# A minibinder against an Algoriphagus DUF6933 protein

The starting design is a 65-residue helical minibinder resting against helices and loops of its target, a DUF6933 domain-containing protein from Algoriphagus. All structures and binding outcomes here are computed predictions, untested by experiment.

Target: MTLSLYSSKKLLPHLGKKFVSENPEVDPNSVHPIYCWYADVYFLNRAKYLIICNEVSRFSLCLGPYKVDPKANFMNHFKKVLEEKLKEILPDYMDYFKSINGYGRLTQTHRGAMANLSRLKIDLDYSKSYYLAFENRQLDLPLDFEDQAETFTTRNGEKGYFRPAENFVRRWNDFKSEQMG

Starting binder: MEELIEALRAVIERGRKEDIEKLIEAVMKSTVLTGFEKGRIVAKAQNLPDKKYLKERLEILEILQ

Predicted complex (target, then binder):
């Protein structure tokens, strides 16, 4: 499987030429959505943070801080952070990473994933204001993102409310069942 | 959790300044809300309450009860 990333137009210049040259463009139909991630940038206190969202689950990560543009080996860094996070929520997380044999670049946007990233950025702004006004502290990224991004969500055509981490686990189990069938 | 649910109902039904202040206090005390949930509820309740959003949050909390 190819671990695949879409960069928003706002983020892409900050990832630089090596992100484009080192990560071949992938056909979205050749990669299962559980391996597809969508990224945007959030600015806080003169640093850059990347907000990265899974296509099918809305499970999301925050990377940073970056005072300058992210480093040339970004996909390796992303994979490492993802491994640390999936270890916390997924008993068989190693199977996700054992299947990765390369990195790829998605060039087509995904409306639902990008809408979710926009909502997460608005929520970061609300949390920043709330913590300053009512808890007398500053927002501390990326640490605060992990707790805060696990807000109950809905999706079009789906019943019920799910936390994104639970939805990732469910979608991963569905994917594993499809591979065995 | 009961205090938070009652405070949400009061803001939705009446939405006076004292109702909003009680909601903020209940939000601050909550151990079941994430920081995004706390920030969003407070932002949506202050000034002119967003009743559509607050009703959605109330529904979620009632399901969790």
């Amino acid at each position: 499987m190819t671990l695949s990333l879409y960069s928003s137009k706002k983020l892409l210049p900050h990832l630089g030429k090596k992100f484009v040259s080192e990560n071949p463009e992938v056909d979205p139909n050749s990669v299962h959505p559980i391996y597809c991630w969508y990224a945007d940038v959030y600015f806080l206190n003169r640093a850059k943070y990347l907000i990265i969202c899974n296509e099918v689950s809305r499970f999301s990560l925050c990377l940073g801080p970056y005072k300058v543009d992210p480093k040339a080996n970004f996909m390796n860094h992303f994979k490492k952070v993802l491994e640390e996070k999936l270890k916390e929520i997924l008993p068989d997380y190693m199977d996700y990473f054992k299947s990765i044999n390369g990195y790829g670049r998605l060039t087509q946007t995904h409306r639902g994933a990008m809408a979710n990233l926009s909502r997460l950025k608005i929520d970061l702004d609300y949390s920043k204001s709330y913590y300053l006004a009512f808890e007398n502290r500053q927002l501390d990224l990326p640490l605060d993102f992990e707790d805060q991004a696990e807000t109950f969500t809905t999706r079009n055509g789906e019943k019920g409310y799910f936390r994104p981490a639970e939805n990732f686990v469910r979608r991963w189990n569905d994917f594993k069942s499809e591979q065995m069938g | 959790m009961e205090e938070l649910i009652e405070a949400l109902r009061a803001v939705i039904e009446r939405g006076r300044k004292e109702d909003i202040e009680k909601l903020i206090e209940a939000v601050m005390k909550s151990t079941v809300l994430t920081g995004f949930e706390k920030g969003r509820i407070v932002a949506k309740a202050q000034n002119l309450p967003d009743k559509k959003y607050l009703k959605e949050r109330l529904e979620i909390l009632e399901i969790l009860q």

Residues numbered above 65 below are the target's; the rest are the binder's. Binder helix 2 lies against Tyr130 and Phe134. Helix 3 sets Phe36 among Leu120, Leu124 and Phe145, and forms salt bridges from Glu37 to Arg163 and Arg40 to Asp123. Helix 4 meets the loop residues Phe152 and Tyr161.

Each candidate is made from, and compared with, the best design so far, called the reference.

## Candidate 1

Q: Isoleucine 24 packs against Phe134, while lysine 44 grazes Tyr126. What follows from mutating isoleucine 24 to tyrosine and lysine 44 to tryptophan?

A: The candidate is predicted to bind more weakly. Neither ring finds a new partner, and the Glu37–Arg163 salt bridge disappears, which may contribute. Both mutations are dropped.

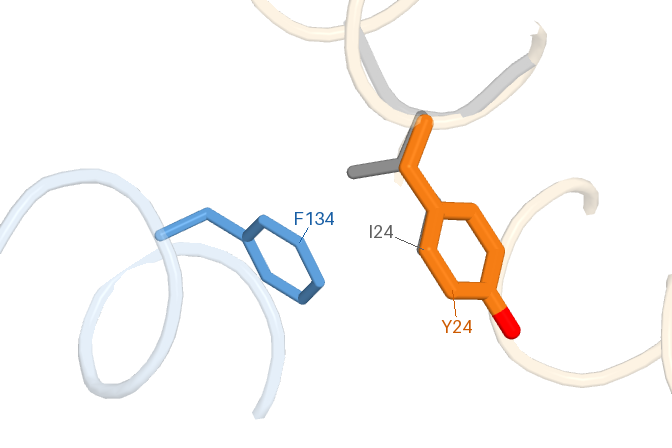
Isoleucine 24 to tyrosine beside Phe134, with the old side chain gray, the new one orange and target residues blue. Throughout, dashed lines are the polar contacts of just the one model drawn; the description keeps to bonds found in a majority of the models.

## Candidate 2

Q: Phenylalanine 36 fills a largely hydrophobic pocket, and lysine 38 lies against Tyr130. How do phenylalanine 36 to tryptophan and lysine 38 to glutamate fare?

A: Predicted binding is far weaker, with no reliable placement on the target. Tryptophan may be too bulky, or glutamate may be repelled by nearby Glu135. The reference stays.

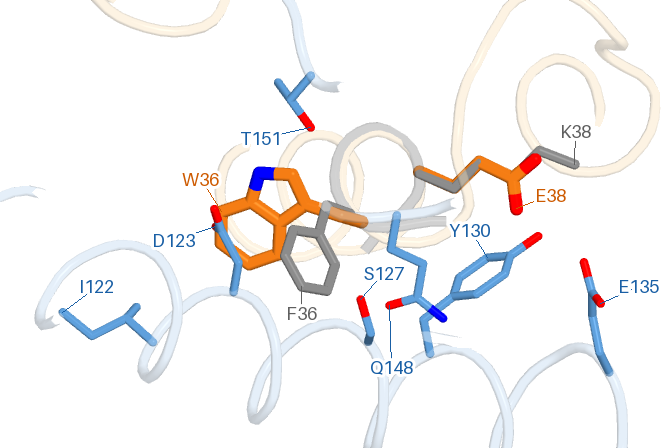
Phenylalanine 36 to tryptophan and lysine 38 to glutamate, overlaid on the reference pose near Asp123, Tyr130 and Glu135.

## Candidate 3

Q: Phenylalanine 36 also touches Gln148 and Ala149; glutamate 59, in helix 4, hydrogen-bonds to Tyr161. What about phenylalanine 36 to isoleucine with glutamate 59 to alanine?

A: This pair is predicted to bind much more weakly and is discarded. Its position is uncertain. Isoleucine may underfill the pocket, and alanine's side chain cannot hydrogen-bond; either could matter.

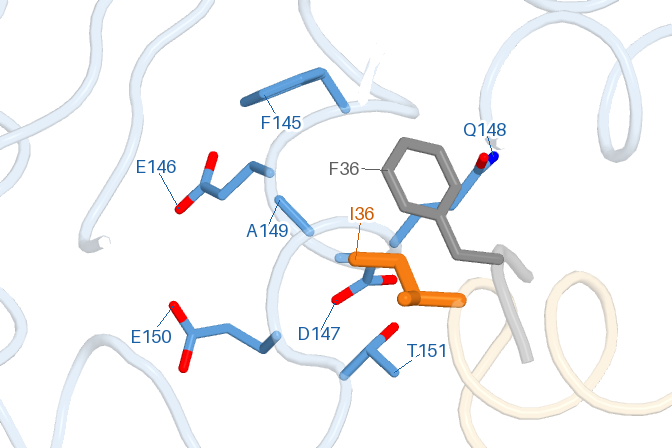
Phenylalanine 36 to isoleucine, overlaid on the reference pose near Phe145 and Gln148.

## Candidate 4

Q: Alanine 43, in helix 3, touches Tyr126. What does alanine 43 to lysine do?

A: Predicted binding is essentially unchanged, so alanine stays. Lysine also rests on Tyr126, suggesting room for a long, flexible chain but little reward for it.

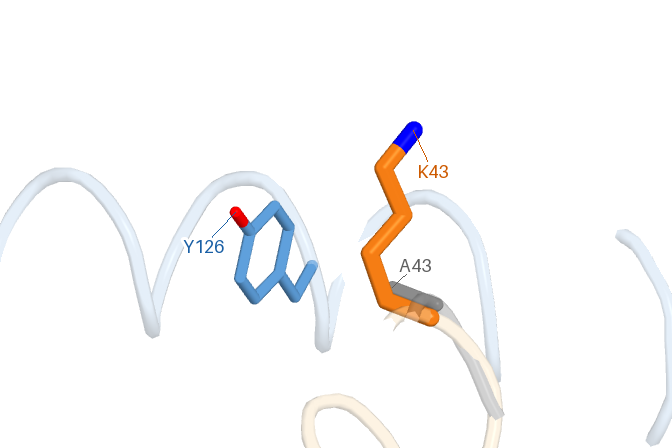
Alanine 43 to lysine beside Tyr126.

## Candidate 5

Q: Lysine 38 contacts Tyr130, and glutamate 59 accepts a hydrogen bond from Tyr161. Suppose we mutate lysine 38 to arginine and glutamate 59 to tryptophan?

A: The result is predicted to bind far more weakly and is set aside. Both replacements pack against the same tyrosines, but the hydrogen bond is gone. That loss is a plausible cause, though arginine may contribute.

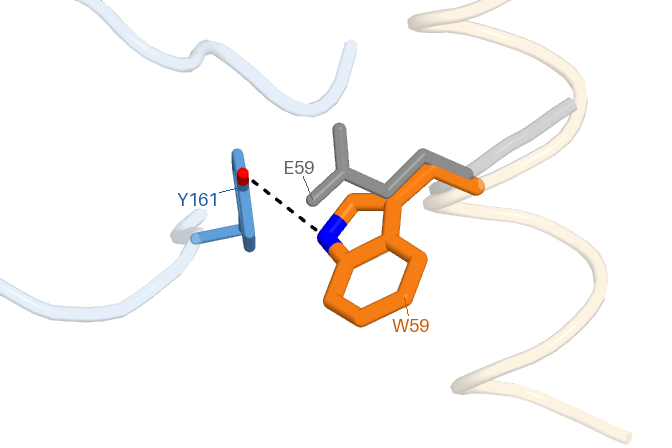
Glutamate 59 to tryptophan beside Tyr161.

## Candidate 6

Q: Phenylalanine 36 touches Leu120 and Leu124, while valine 42 meets Tyr130 and Phe134. What comes of phenylalanine 36 to glutamine and valine 42 to arginine?

A: Much weaker binding is predicted, without a dependable pose. Both mutations put polar groups into hydrophobic contacts, probably at a cost in shedding water. Neither is kept.

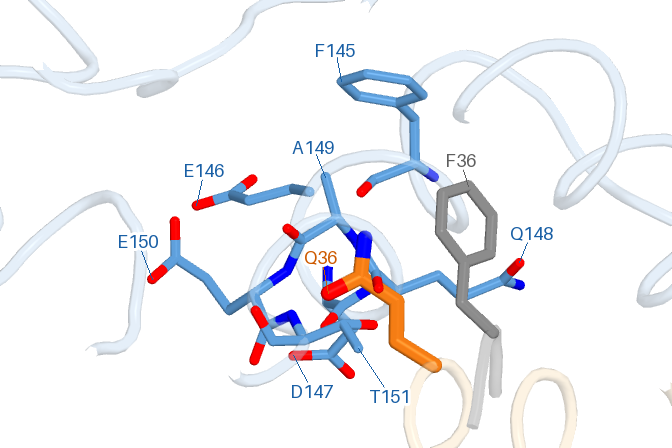
Phenylalanine 36 to glutamine, overlaid on the reference pose near Phe145 and Gln148.

## Candidate 7

Q: Glycine 39, in helix 3, lightly brushes Tyr126, Ser127 and Tyr130. What is the effect of glycine 39 to aspartate?

A: It is predicted to bind far more weakly, and no convincing complex emerges. The helix probably passes too close to the target here to admit a charged side chain. Glycine remains.

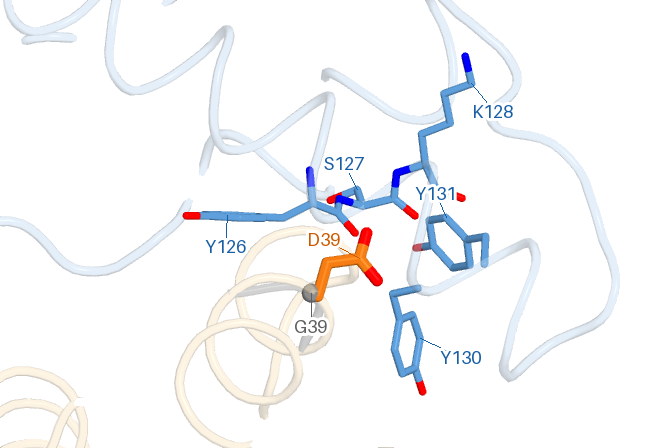
Glycine 39 to aspartate, overlaid on the reference pose near Tyr126, Ser127 and Tyr130.

## Candidate 8

Q: Valine 27, in helix 2, leans on Tyr130. How does valine 27 to phenylalanine compare?

A: Predicted binding falls sharply, and the binder's placement becomes uncertain. Although aromatic rings can stack, this one may crowd a space suited to valine. The reference stands.

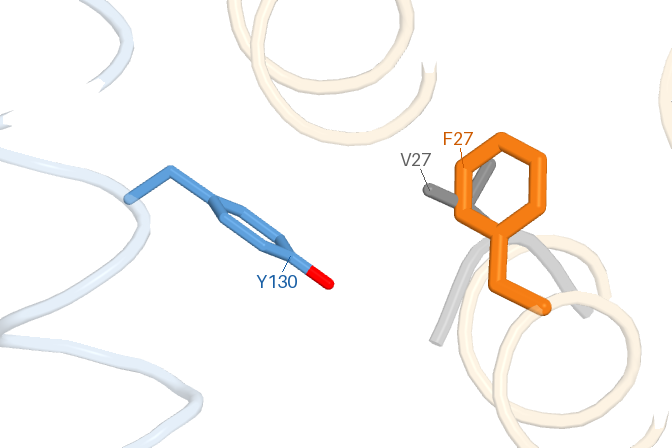
Valine 27 to phenylalanine beside Tyr130.

## Candidate 9

Q: Phenylalanine 36 occupies the pocket, and isoleucine 60 packs against Phe152 and Tyr161. What happens with phenylalanine 36 to tyrosine and isoleucine 60 to arginine?

A: The candidate is expected to bind much more weakly and lacks a trustworthy pose. Burying either a hydroxyl or a charge could be responsible. Both mutations are dropped.

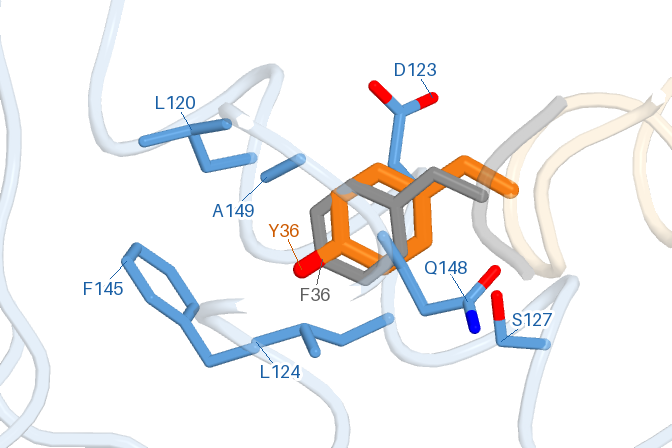
Phenylalanine 36 to tyrosine among Leu120, Leu124 and Phe145.

## Candidate 10

Q: Phenylalanine 36 touches Asp123 as well as its hydrophobic neighbours. What does phenylalanine 36 to glutamate do alone?

A: Binding is predicted to be far weaker, with no settled pose, so phenylalanine stays. This single mutation implicates the position directly: a carboxylate likely suits neither the leucines nor the acidic Asp123.

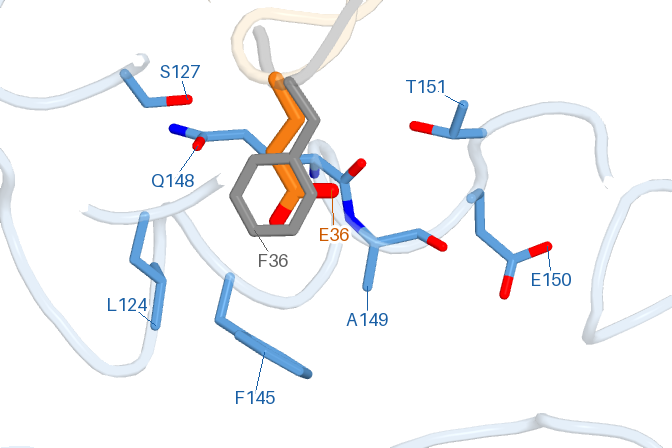
Phenylalanine 36 to glutamate, overlaid on the reference pose near Leu124 and Phe145.

## Candidate 11

Q: Glutamate 13, in helix 1, has no lasting contact with the target. What follows from glutamate 13 to lysine?

A: This candidate is predicted to bind more tightly and becomes the reference. Lysine makes no lasting contact either, so contacts do not explain the gain. Altered overall charge is one possibility.

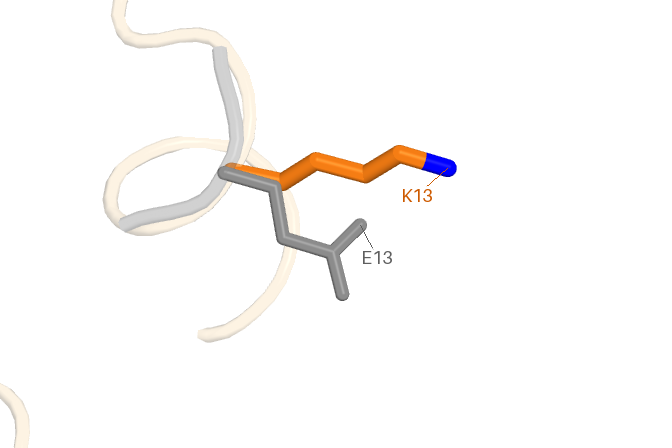
Glutamate 13 to lysine, with no target residue close enough to draw.

## Candidate 12

Q: Isoleucine 5, in helix 1, has no steady target partner; arginine 57, in helix 4, hydrogen-bonds to the Phe152 backbone in this reference. How do isoleucine 5 to methionine and arginine 57 to glutamine fare?

A: Together they are predicted to bind more tightly, and both join the reference. Neither new residue steadily touches the target, but Phe36 gains packing against Asp147 and Thr151, and Arg40 against Asp123. A subtle reseating may outweigh the lost hydrogen bond, though neither mutation can be credited separately.

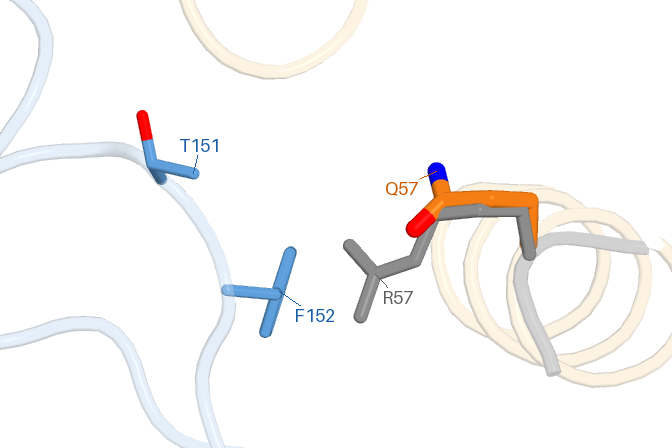
Arginine 57 to glutamine near Thr151 and Phe152.

## Candidate 13

Q: Phenylalanine 36 now reaches from Leu120, Leu124 and Phe145 to Asp147 and Thr151. What about phenylalanine 36 to valine?

A: It is predicted to bind far more weakly and is discarded. Valine packs only against Asp123 and Gln148, and the Thr34–Thr151 and Glu59–Tyr161 hydrogen bonds vanish. New backbone hydrogen bonds to Gln148 and Asp147 and a Lys38–Glu135 salt bridge apparently cannot compensate for an underfilled pocket.

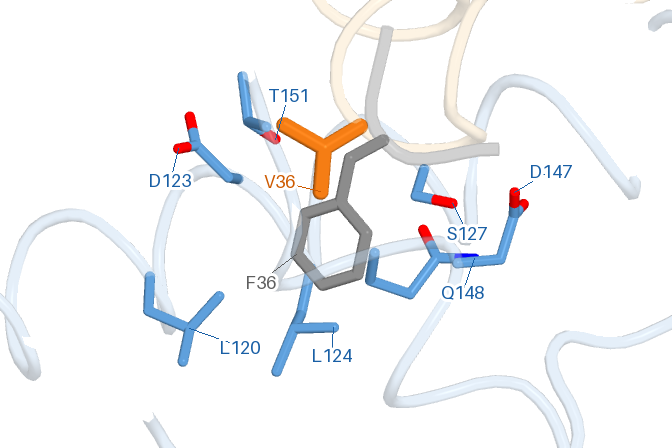
Phenylalanine 36 to valine near Leu120, Asp123, Leu124 and Gln148.

## Candidate 14

Q: Alanine 43 touches Tyr126; glutamate 59 both packs against and hydrogen-bonds to Tyr161. What comes of alanine 43 to glutamate and glutamate 59 to glutamine?

A: Predicted binding is much weaker, the pose is unresolved, and the reference holds. Position 43 tolerates lysine, so length alone seems an unlikely cause. Adding negative charge there, or removing it at 59, could be responsible.

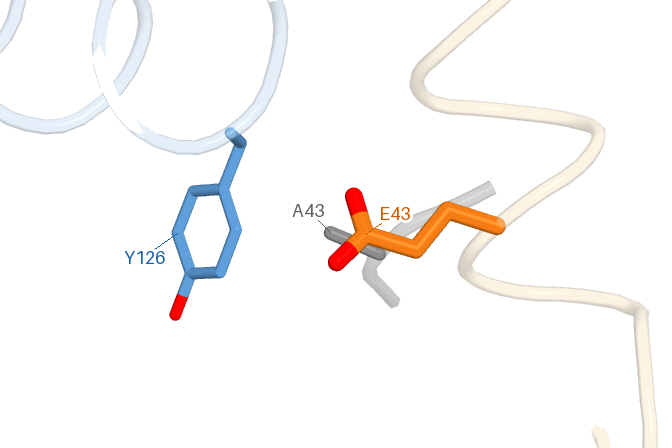
Alanine 43 to glutamate beside Tyr126.

## Candidate 15

Q: Arginine 40 forms a salt bridge with Asp123, close to the like-charged Arg119, and alanine 43 meets Tyr126. What results from arginine 40 to asparagine and alanine 43 to phenylalanine?

A: The pair is predicted to bind far more weakly and is not kept. Both residues pack against Tyr126, and asparagine offers Asp123 only a hydrogen bond. Thr34 shifts from Thr151 to Gln148, while Gly35 and Phe36 lose Asp147. The missing salt bridge or the added bulk may unsettle helix 3.

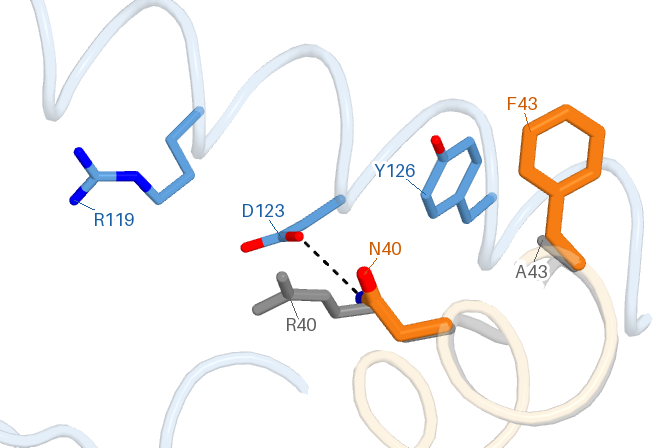
Arginine 40 to asparagine and alanine 43 to phenylalanine near Arg119, Asp123 and Tyr126.

## Candidate 16

Q: Lysine 38 rests on Tyr130, and leucine 64, in helix 4, on Phe152. How do lysine 38 to valine and leucine 64 to glutamate compare?

A: Far weaker binding is predicted, with no credible placement, so neither is kept. Glutamate may spoil the hydrophobic contact, or valine may fall short of Tyr130.

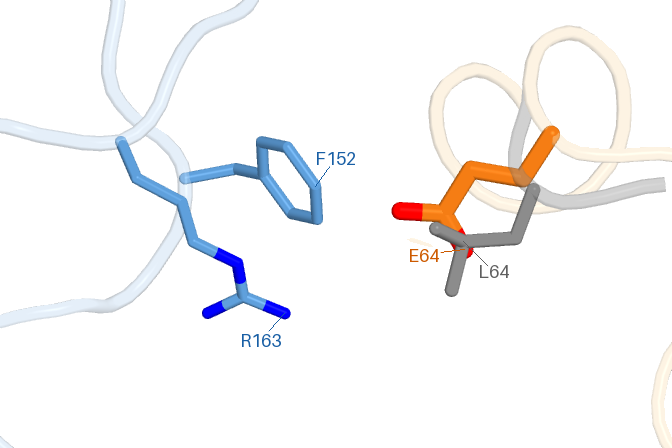
Leucine 64 to glutamate near Phe152 and Arg163.

## What this target wants

The best design is candidate 12, carrying isoleucine 5 to methionine, glutamate 13 to lysine and arginine 57 to glutamine. It is predicted to bind far more tightly than the start, with a confidently modelled interface.

Final binder: MEELMEALRAVIKRGRKEDIEKLIEAVMKSTVLTGFEKGRIVAKAQNLPDKKYLKEQLEILEILQ

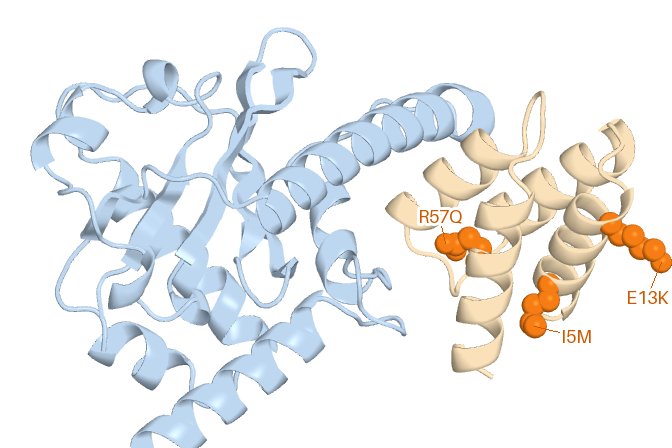
The final complex, with the target pale blue, the binder pale orange and side chains differing from the start as orange spheres.

The predictions favor phenylalanine at binder position 36, filling the pocket lined by Leu120, Leu124 and Phe145. They also favor valine at 27 and glycine at 39, near Tyr130. Single mutations support these choices.

Paired mutations more tentatively favor hydrophobic Ile24, Val42, Ile60 and Leu64 against the target's aromatic rings, Lys38 on Tyr130, Arg40 opposite Asp123, and Glu59 bonded to Tyr161. Position 43 accepts alanine or lysine.

The modelled gains come from residues that end up without steady target contacts. The predictions thus favor preserving the central interface and varying its surroundings, while avoiding a smaller or charged residue at 36, a bulky ring at 27 and an acidic side chain at 39.